Scientist: The target is a SecDF P1 head subdomain domain-containing protein from Pontibacter: MKSVLTIVLFLLSYSETIAQEKLQTGQYLFSETGTAIVRLKGTDEVFSVNPEPVLTIQDFEEAIVGYAQAPKGRSRVLLIKLSPEGQRKFREFTLQNIGKMSGTVISGELYTAIEIMTMVDIQYLEIRMPGTKRSTKQLVNDLNAEIARNNK

The starting design is a 71-residue minibinder: MSEELKEIVERFEKFLEKASPEEREFHIKLFEKALKKVEKGEPAPVNLYIPLGGLQYAAYLNIYPDKKEEE

A model of the two together, with the target as the first chain:
């Protein structure tokens, strides 16, 4: 007899029709009580985040390809320039959340998981890009198009 | 060593648990350079990265002098 097991399987199947709304591009606080679930791109690591972003696309002025120091020379990075207000918001956010984690979402995908060890006052968010130069340039172009659409 | 710096060191050591030996050596050198700047009264920003496969774990770290080393 399959009555109880069948009901459980139906309930599990039914639950997959409840899709989380795609997170907007921005910076997010990780929190165990956060209601949004995101997976770090390229990994099996999953995080709960506060769905209210700390920074939004309006806080981003520009994206460019950059390079940063790494154990074996230099690695390619995505640099996201913050507006002066975005920089102020990020500084206050990091000061208030030391010991917690944060991450940057771009077009619904989580690109980094960052531990906040101190207050941070920076003009550029820095995201390591392990893919090709071409894929990094494509992401930069797409992000800049999104920035332009939202900064009329 | 101040209490804030002790907490930073503890977080740094925990972060390094995820690192390969080469990554640990690299980040330890970065952290040591930052501490030397702080000993001279200068702030020292450090961005830590552990790219493991397609994974990107990072940490933001700025070490600020808050008190002379009299401890």
């Amino acid at each position: 007899m399959k009555s109880v097991l069948t009901i459980v399987l139906f309930l599990l199947s039914y639950s997959e029709t409840i899709a989380q709304e795609k997170l907007q591009t921005g910076q997010y606080l990780f929190s165990e009580t956060g209601t949004a679930i995101v997976r770090l791109k390229g990994t099996d690591e999953v995080f709960s985040v506060n769905p209210e972003p700390v920074l939004t696309i309006q806080d981003f002025e520009e994206a460019i390809v950059g390079y940063a120091q790494a154990p074996k020379g230099r690695s390619r990075v995505l640099l996201i320039k913050l507006s002066p207000e975005g920089q102020r918001k990020f500084r206050e956010f990091t000061l208030q959340n030391i010991g917690k984690m944060s991450g940057t979402v771009i077009s619904g995908e989580l690109y980094t998981a960052i531990e906040i060890m101190t207050m941070v006052d920076i003009q550029y968010l820095e995201i390591r890009m392990p893919g090709t130069k071409r894929s990094t340039k494509q992401l930069v172009n797409d992000l800049n198009a999104e920035i332009a659409r939202n900064n009329k | 060593m101040s209490e804030e710096l002790k907490e930073i060191v503890e977080r740094f050591e925990k972060f390094l648990e995820k690192a390969s030996p080469e990554e640990r050596e690299f980040h330890i050198k970065l952290f040591e350079k930052a501490l030397k700047k702080v000993e001279k009264g200068e702030p020292a920003p450090v961005n830590l990265y552990i790219p493991l496969g397609g994974l990107q774990y990072a940490a933001y770290l700025n070490i600020y002098p808050d008190k002379k080393e009299e401890e």

Where do they meet?

Colleague: The binder's second strand pairs with the target's backbone from Ala113 to Thr118. Its first helix lies against target Met117 and Thr118, its second against the Gln69 to Lys72 stretch, and its first strand reaches target Glu126 and Arg128. All structures and outcomes here come from computation, not experiment.

Scientist: The first trial is p.Arg11Ile/p.Tyr49Arg/p.Gln56Ala. Binder Arg11 touches target Met117, Tyr49 hydrogen-bonds to target Glu126, and Gln56 to the backbone of target Ala113 and Arg128. Gain, loss or neutral?

Colleague: A predicted loss, with no reliable placement of the binder. Removing polar contacts or putting arginine near target Arg128 might be responsible. We keep the start as the working design.

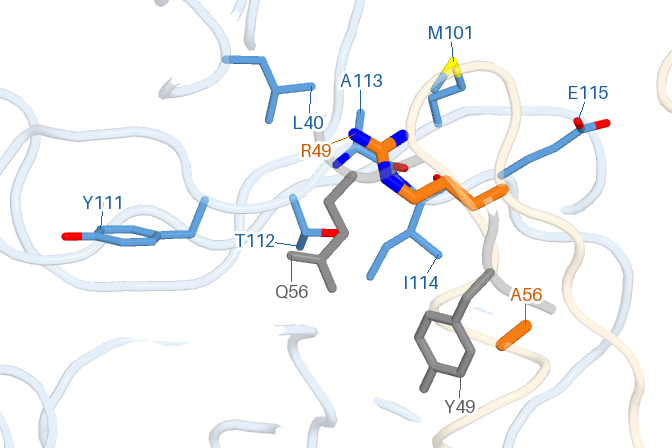
Binder p.Gln56Ala/p.Tyr49Arg overlaid on the earlier pose near target Thr112 to Glu115, with old side chains gray, new ones orange and target residues blue. Throughout, dashed lines are the polar contacts of just the one model drawn; a bond that most other predictions lack is treated as absent in the text.

Scientist: Binder Glu23 grazes target Pro71, Tyr57 rests on target Ala113, and Ala58 pairs with the target's backbone. Would p.Glu23Met/p.Tyr57Leu/p.Ala58Lys beat the working design?

Colleague: Probably not; they're predicted to be even, so it stays. Met23 settles against target Pro71 and Lys58 against target Ile114, while Leu57 makes only glancing contact. The backbone pairing survives, which may explain the tolerance.

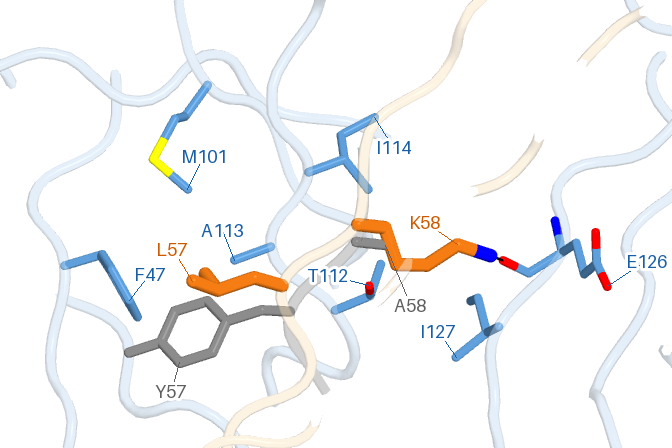
Binder p.Ala58Lys/p.Tyr57Leu near target Ala113, Ile114 and Glu126.

Scientist: Binder Tyr60 lies against target Phe90, Ile114, Val120 and Ile122, and Asn62 hydrogen-bonds to target Thr118 and Met119. Is p.Tyr60Ile/p.Asn62Met harmful or helpful?

Colleague: Helpful, by prediction, and it becomes the working design. Ile60 keeps the strand pairing and touches target Val120; Met62 lies along target Val120 and Asp121. Aliphatic side chains may suit this largely hydrophobic patch, though neither replacement can take sole credit.

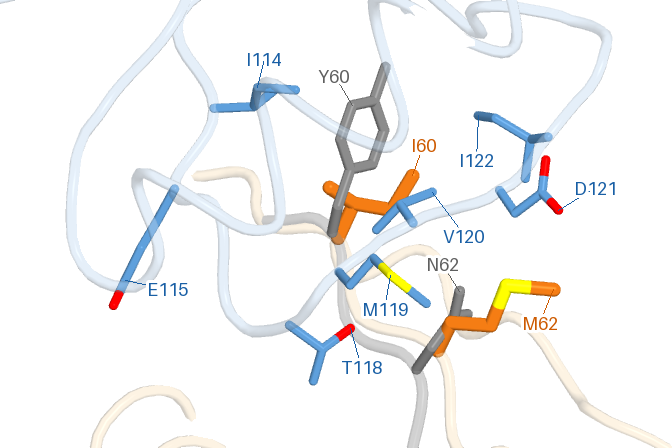
Binder p.Tyr60Ile/p.Asn62Met near target Ile114, Val120 and Asp121.

Scientist: Binder Gly54 brushes target Gly42 and Thr43, Ala59 sits against target Glu115 and Met117, and Ile60 against target Val120. Would p.Gly54Thr/p.Ala59Lys/p.Ile60Tyr compromise the hold?

Colleague: Yes, severely in the prediction, and no dependable pose emerges. Tyrosine 60 is accommodated in the starting design, so suspicion leans toward crowding at 59 or losing a flexible loop glycine.

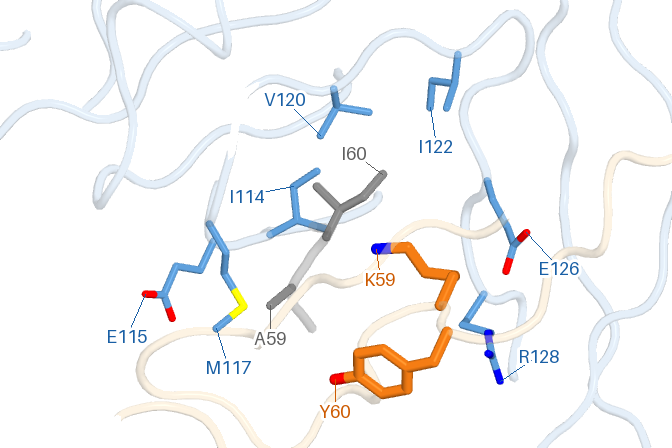
Binder p.Ile60Tyr/p.Ala59Lys overlaid on the earlier pose near target Glu115, Met117 and Val120.

Scientist: Binder Gln56 now only skims target Thr112, Arg128 and their neighbours, while Ile60 still meets target Val120. After p.Gln56Tyr/p.Ile60Leu, does binding go down?

Colleague: Yes, predicted binding falls steeply, and the pose is uncertain. Tyrosine may crowd the strand's entrance, and leucine favors strands less than isoleucine does, but these effects can't be separated.

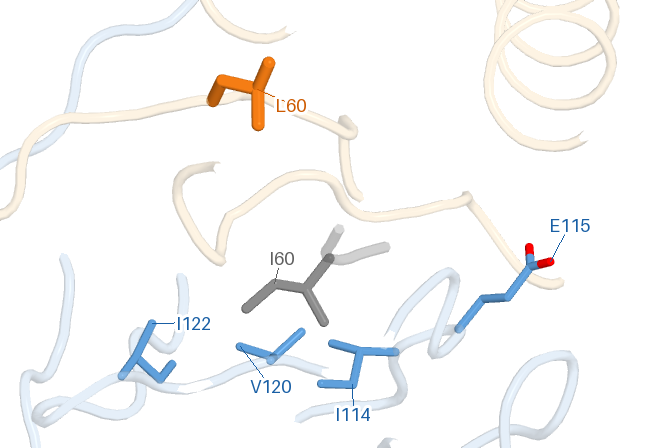
Binder p.Ile60Leu overlaid on the earlier pose near target Ile114, Val120 and Ile122.

Scientist: Binder Phe26 covers target Gln69, Ala70 and Pro71, and Ala59 meets target Glu115 and Met117. Would p.Phe26Ile/p.Ala59Phe disrupt binding?

Colleague: Yes, predicted binding weakens. Ile26 no longer reaches target Gln69. Phe59 keeps alanine's partners, but binder Leu48 loses target Met117. Less coverage at 26 or excess bulk at 59 could explain it.

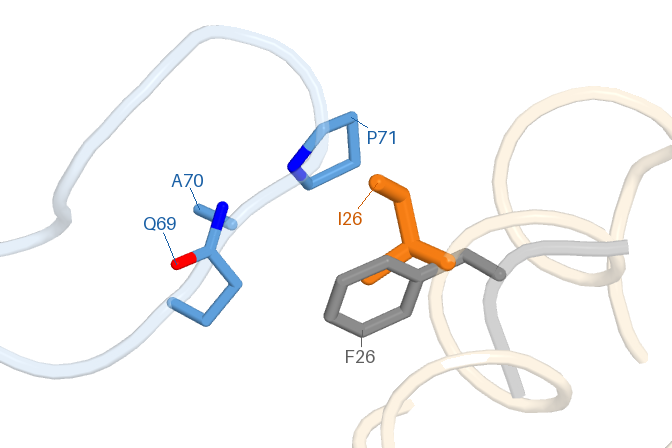
Binder p.Phe26Ile beside target Gln69, Ala70 and Pro71.

Scientist: Binder Leu30, in the second helix, has no persistent target contact. How would you label p.Leu30Glu?

Colleague: Neutral in the prediction, so we keep leucine. Glutamate doesn't engage the target either, which probably explains it.

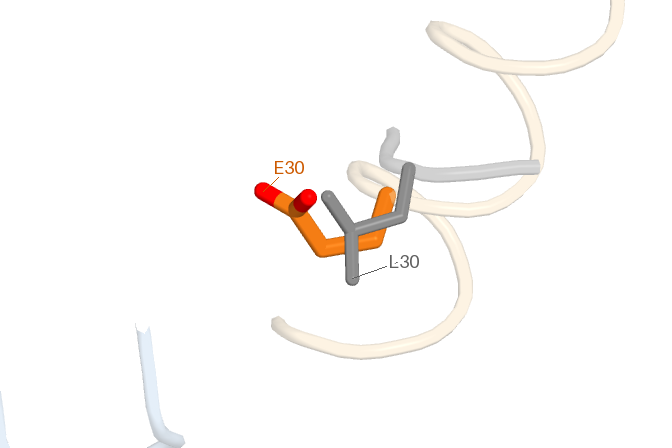
Binder p.Leu30Glu, with no target residue close enough to show.

Scientist: Binder Glu23 grazes target Pro71, and Ala59 lies against target Glu115 and Met117. If built, would p.Glu23Ile/p.Ala59His outdo the working design?

Colleague: Probably not; it's predicted to fall short, with no trustworthy pose. A variant with methionine at 23 holds level, whereas every enlargement of 59 so far accompanies a loss, so histidine is the likelier cause.

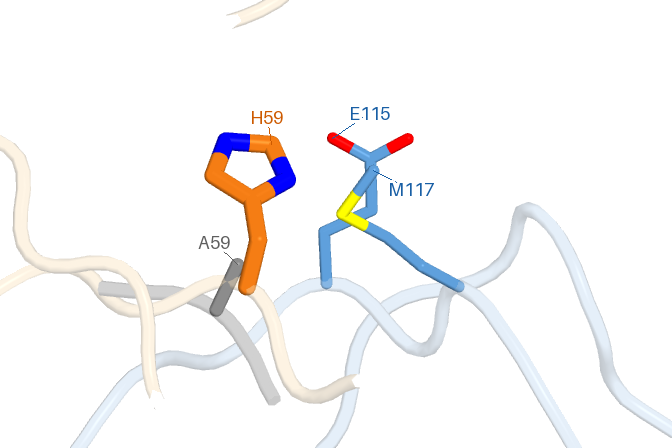
Binder p.Ala59His near target Glu115 and Met117.

Scientist: Binder Phe26 spans target Gln69 to Pro71, and Leu61 rests on target Met117 and Thr118. Does p.Phe26Lys/p.Leu61Ser help or harm?

Colleague: It's predicted to harm greatly, leaving no convincing arrangement. Both replacements remove hydrophobic surface, and lysine brings positive charge near target Lys72. Either could matter.

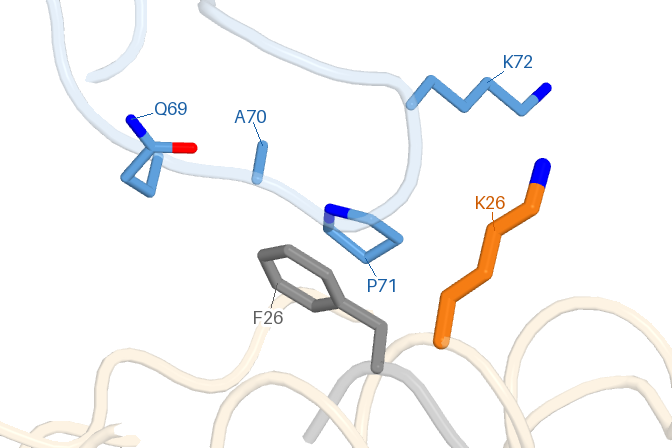
Binder p.Phe26Lys near target Gln69 to Lys72.

Scientist: Binder Ala58 touches target Ile114 and pairs with target Glu115. Would p.Ala58Gly loosen the grip?

Colleague: Unlikely; the predicted grip stays the same, and we keep alanine. Gly58 loses the Ile114 contact but pairs with target Ala113 and Glu115, suggesting that the backbone does most of the work here.

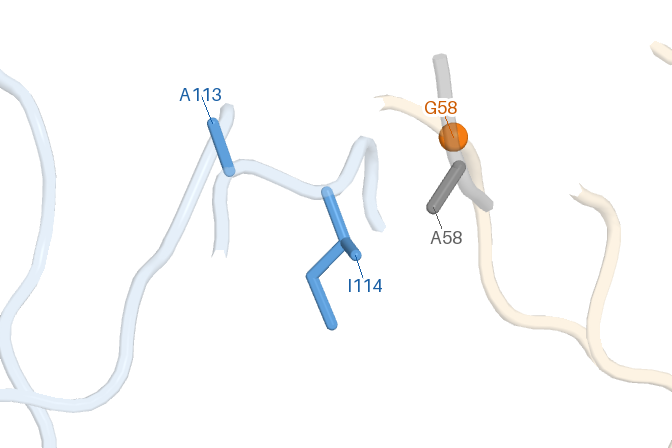
Binder p.Ala58Gly beside target Ala113 and Ile114.

Scientist: Binder Val38, in the second helix, makes no lasting target contact. Does binding drop with p.Val38Ala?

Colleague: No, predicted binding rises instead, and this becomes the working design. Ala38 doesn't engage the target either. Elsewhere, binder Phe15 regains target Met117 and Met62 reaches target Ile122, while Leu61 loses target Thr118. Alanine favors helices, so the effect may be indirect.

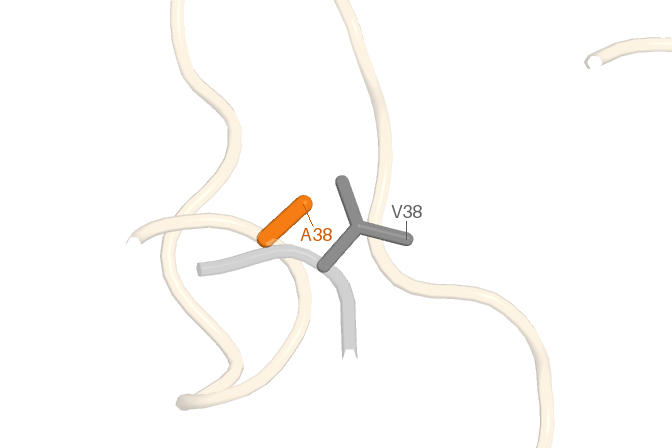
Binder p.Val38Ala, with no target residue within drawing distance.

Scientist: Binder Met62 now lies across target Val120, Asp121 and Ile122. Would p.Met62Arg disturb binding?

Colleague: Yes, binding is predicted to suffer. Arg62 keeps its backbone bond to target Thr118 and hydrogen-bonds to the backbone of target Asp121, but the packing disappears. Hydrophobic contact seems worth more here, despite the nearby acid.

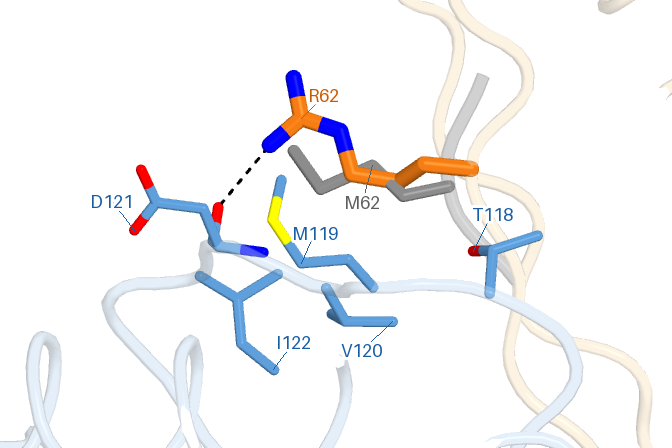
Binder p.Met62Arg near target Val120, Asp121 and Ile122.

Scientist: Binder Ala58 touches target Ile114, and Ala59 touches target Glu115 and Met117. Is p.Ala58Ser/p.Ala59Ser a gain, a loss or neutral?

Colleague: A predicted loss. Ser58 keeps the pairing but loses target Ile114, and Ser59 retains only target Met117. Since glycine at 58 sheds that same contact harmlessly, a polar group at 59 is the likelier problem.

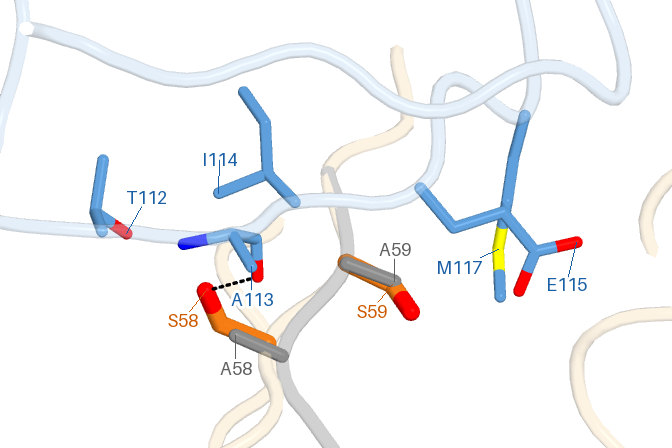
Binder p.Ala58Ser/p.Ala59Ser beside target Thr112 to Glu115 and Met117.

Scientist: Binder Pro45 meets target Ile122, Tyr49 meets target Arg128, and Tyr57 now lacks a regular partner. Would p.Pro45Val/p.Tyr49His/p.Tyr57Leu beat the working design?

Colleague: Most likely, yes, by a wide predicted margin, so all three carry forward. Val45 and His49 keep the same partners, and Leu57 still has none. Binder Glu22 gains target Pro71 and Leu48 loses target Met117, but the contacts don't explain so large a gain. Valine might regularize the first strand better than proline, though its share is unknown.

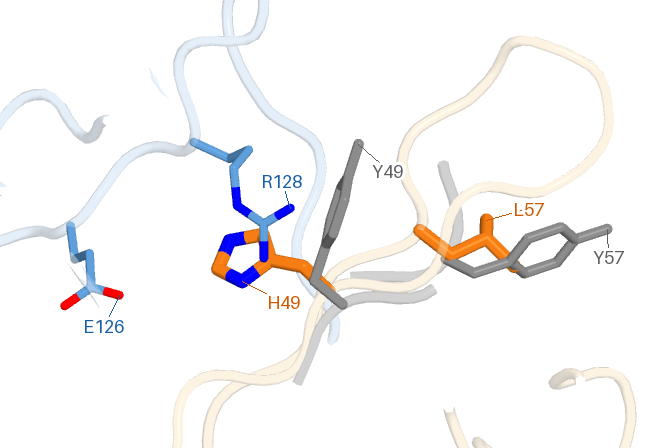
Binder p.Tyr49His/p.Tyr57Leu near target Glu126 and Arg128.

Scientist: Binder Phe12 only brushes target Met117, and Ala58 still touches target Ile114. Is p.Phe12Met/p.Ala58Gly helpful or harmful?

Colleague: Neither, by prediction, so the working design stands. Met12 is just as peripheral, and Gly58 again pairs with target Ala113 and Glu115, presumably preserving what matters.

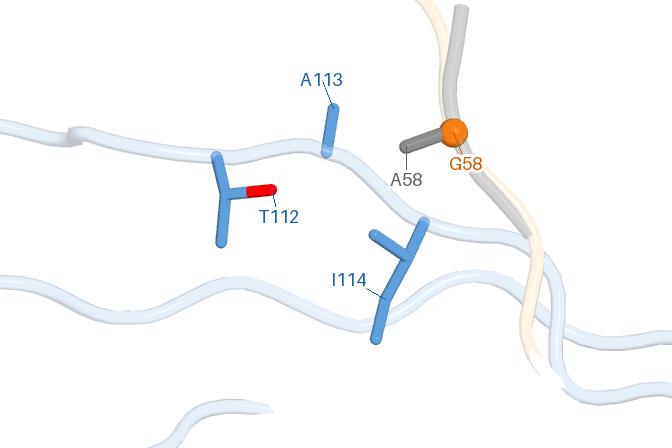
Binder p.Ala58Gly near target Thr112, Ala113 and Ile114.

Scientist: Binder Ala34, in the second helix, has no consistent target contact, and Ala58 meets target Ile114. Would p.Ala34Gly/p.Ala58Gly compromise the hold?

Colleague: Yes, the predicted hold is much weaker. Gly58 pairs as before, and Gly34 remains clear of the target. Because glycine at 58 is tolerated in other trials, the likely cause is Gly34 destabilizing its helix.

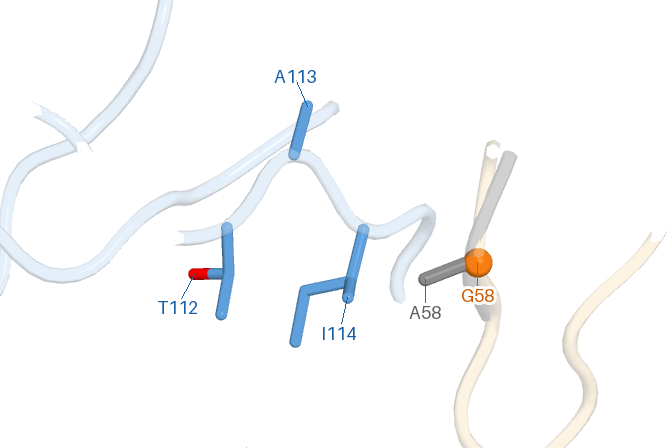
Binder p.Ala58Gly beside target Thr112 to Ile114.

Scientist: Binder Phe12 makes glancing contact with target Met117. With p.Phe12Met alone, does binding go down?

Colleague: No, predicted binding stays level, and we keep phenylalanine. Methionine skims the same residue and is also hydrophobic, so probably little changes.

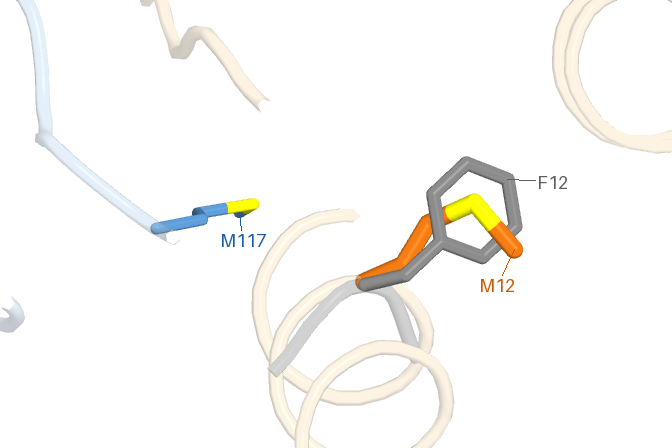
Binder p.Phe12Met near target Met117.

Scientist: Which design is best overall?

Colleague: The one carrying p.Val38Ala/p.Pro45Val/p.Tyr49His/p.Tyr57Leu/p.Tyr60Ile/p.Asn62Met. It is predicted to bind far better than the start, with a confidently modelled interface: MSEELKEIVERFEKFLEKASPEEREFHIKLFEKALKKAEKGEPAVVNLHIPLGGLQLAAILMIYPDKKEEE

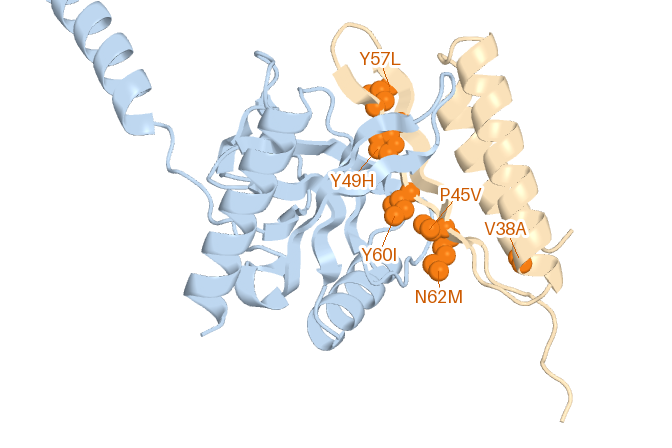
The final complex, with the target pale blue, the binder pale orange and side chains that differ from the start as orange spheres.

Scientist: What does this target want from a binder?

Colleague: The predictions favor a strand at binder positions 58 to 62 that pairs with the target's backbone around Glu115 to Thr118. Position 58 tolerates several side chains, while 59 seems to prefer alanine: every larger or more polar replacement accompanies a loss, though none appears alone. Ile60 and Met62 supply aliphatic packing against target Ile114, Val120 and Ile122, with binder Val45 alongside.

Around that strand, the best design keeps binder Phe15 and Leu61 on target Met117, aromatic Phe26 across target Gln69 to Pro71, and His49 against target Arg128. Away from the interface, the predictions favor alanine at binder positions 34 and 38. They argue against arginine at 62 and, less directly, against glycine at 34, crowding 59, or giving up the hydrophobic side chains at 26 and 61.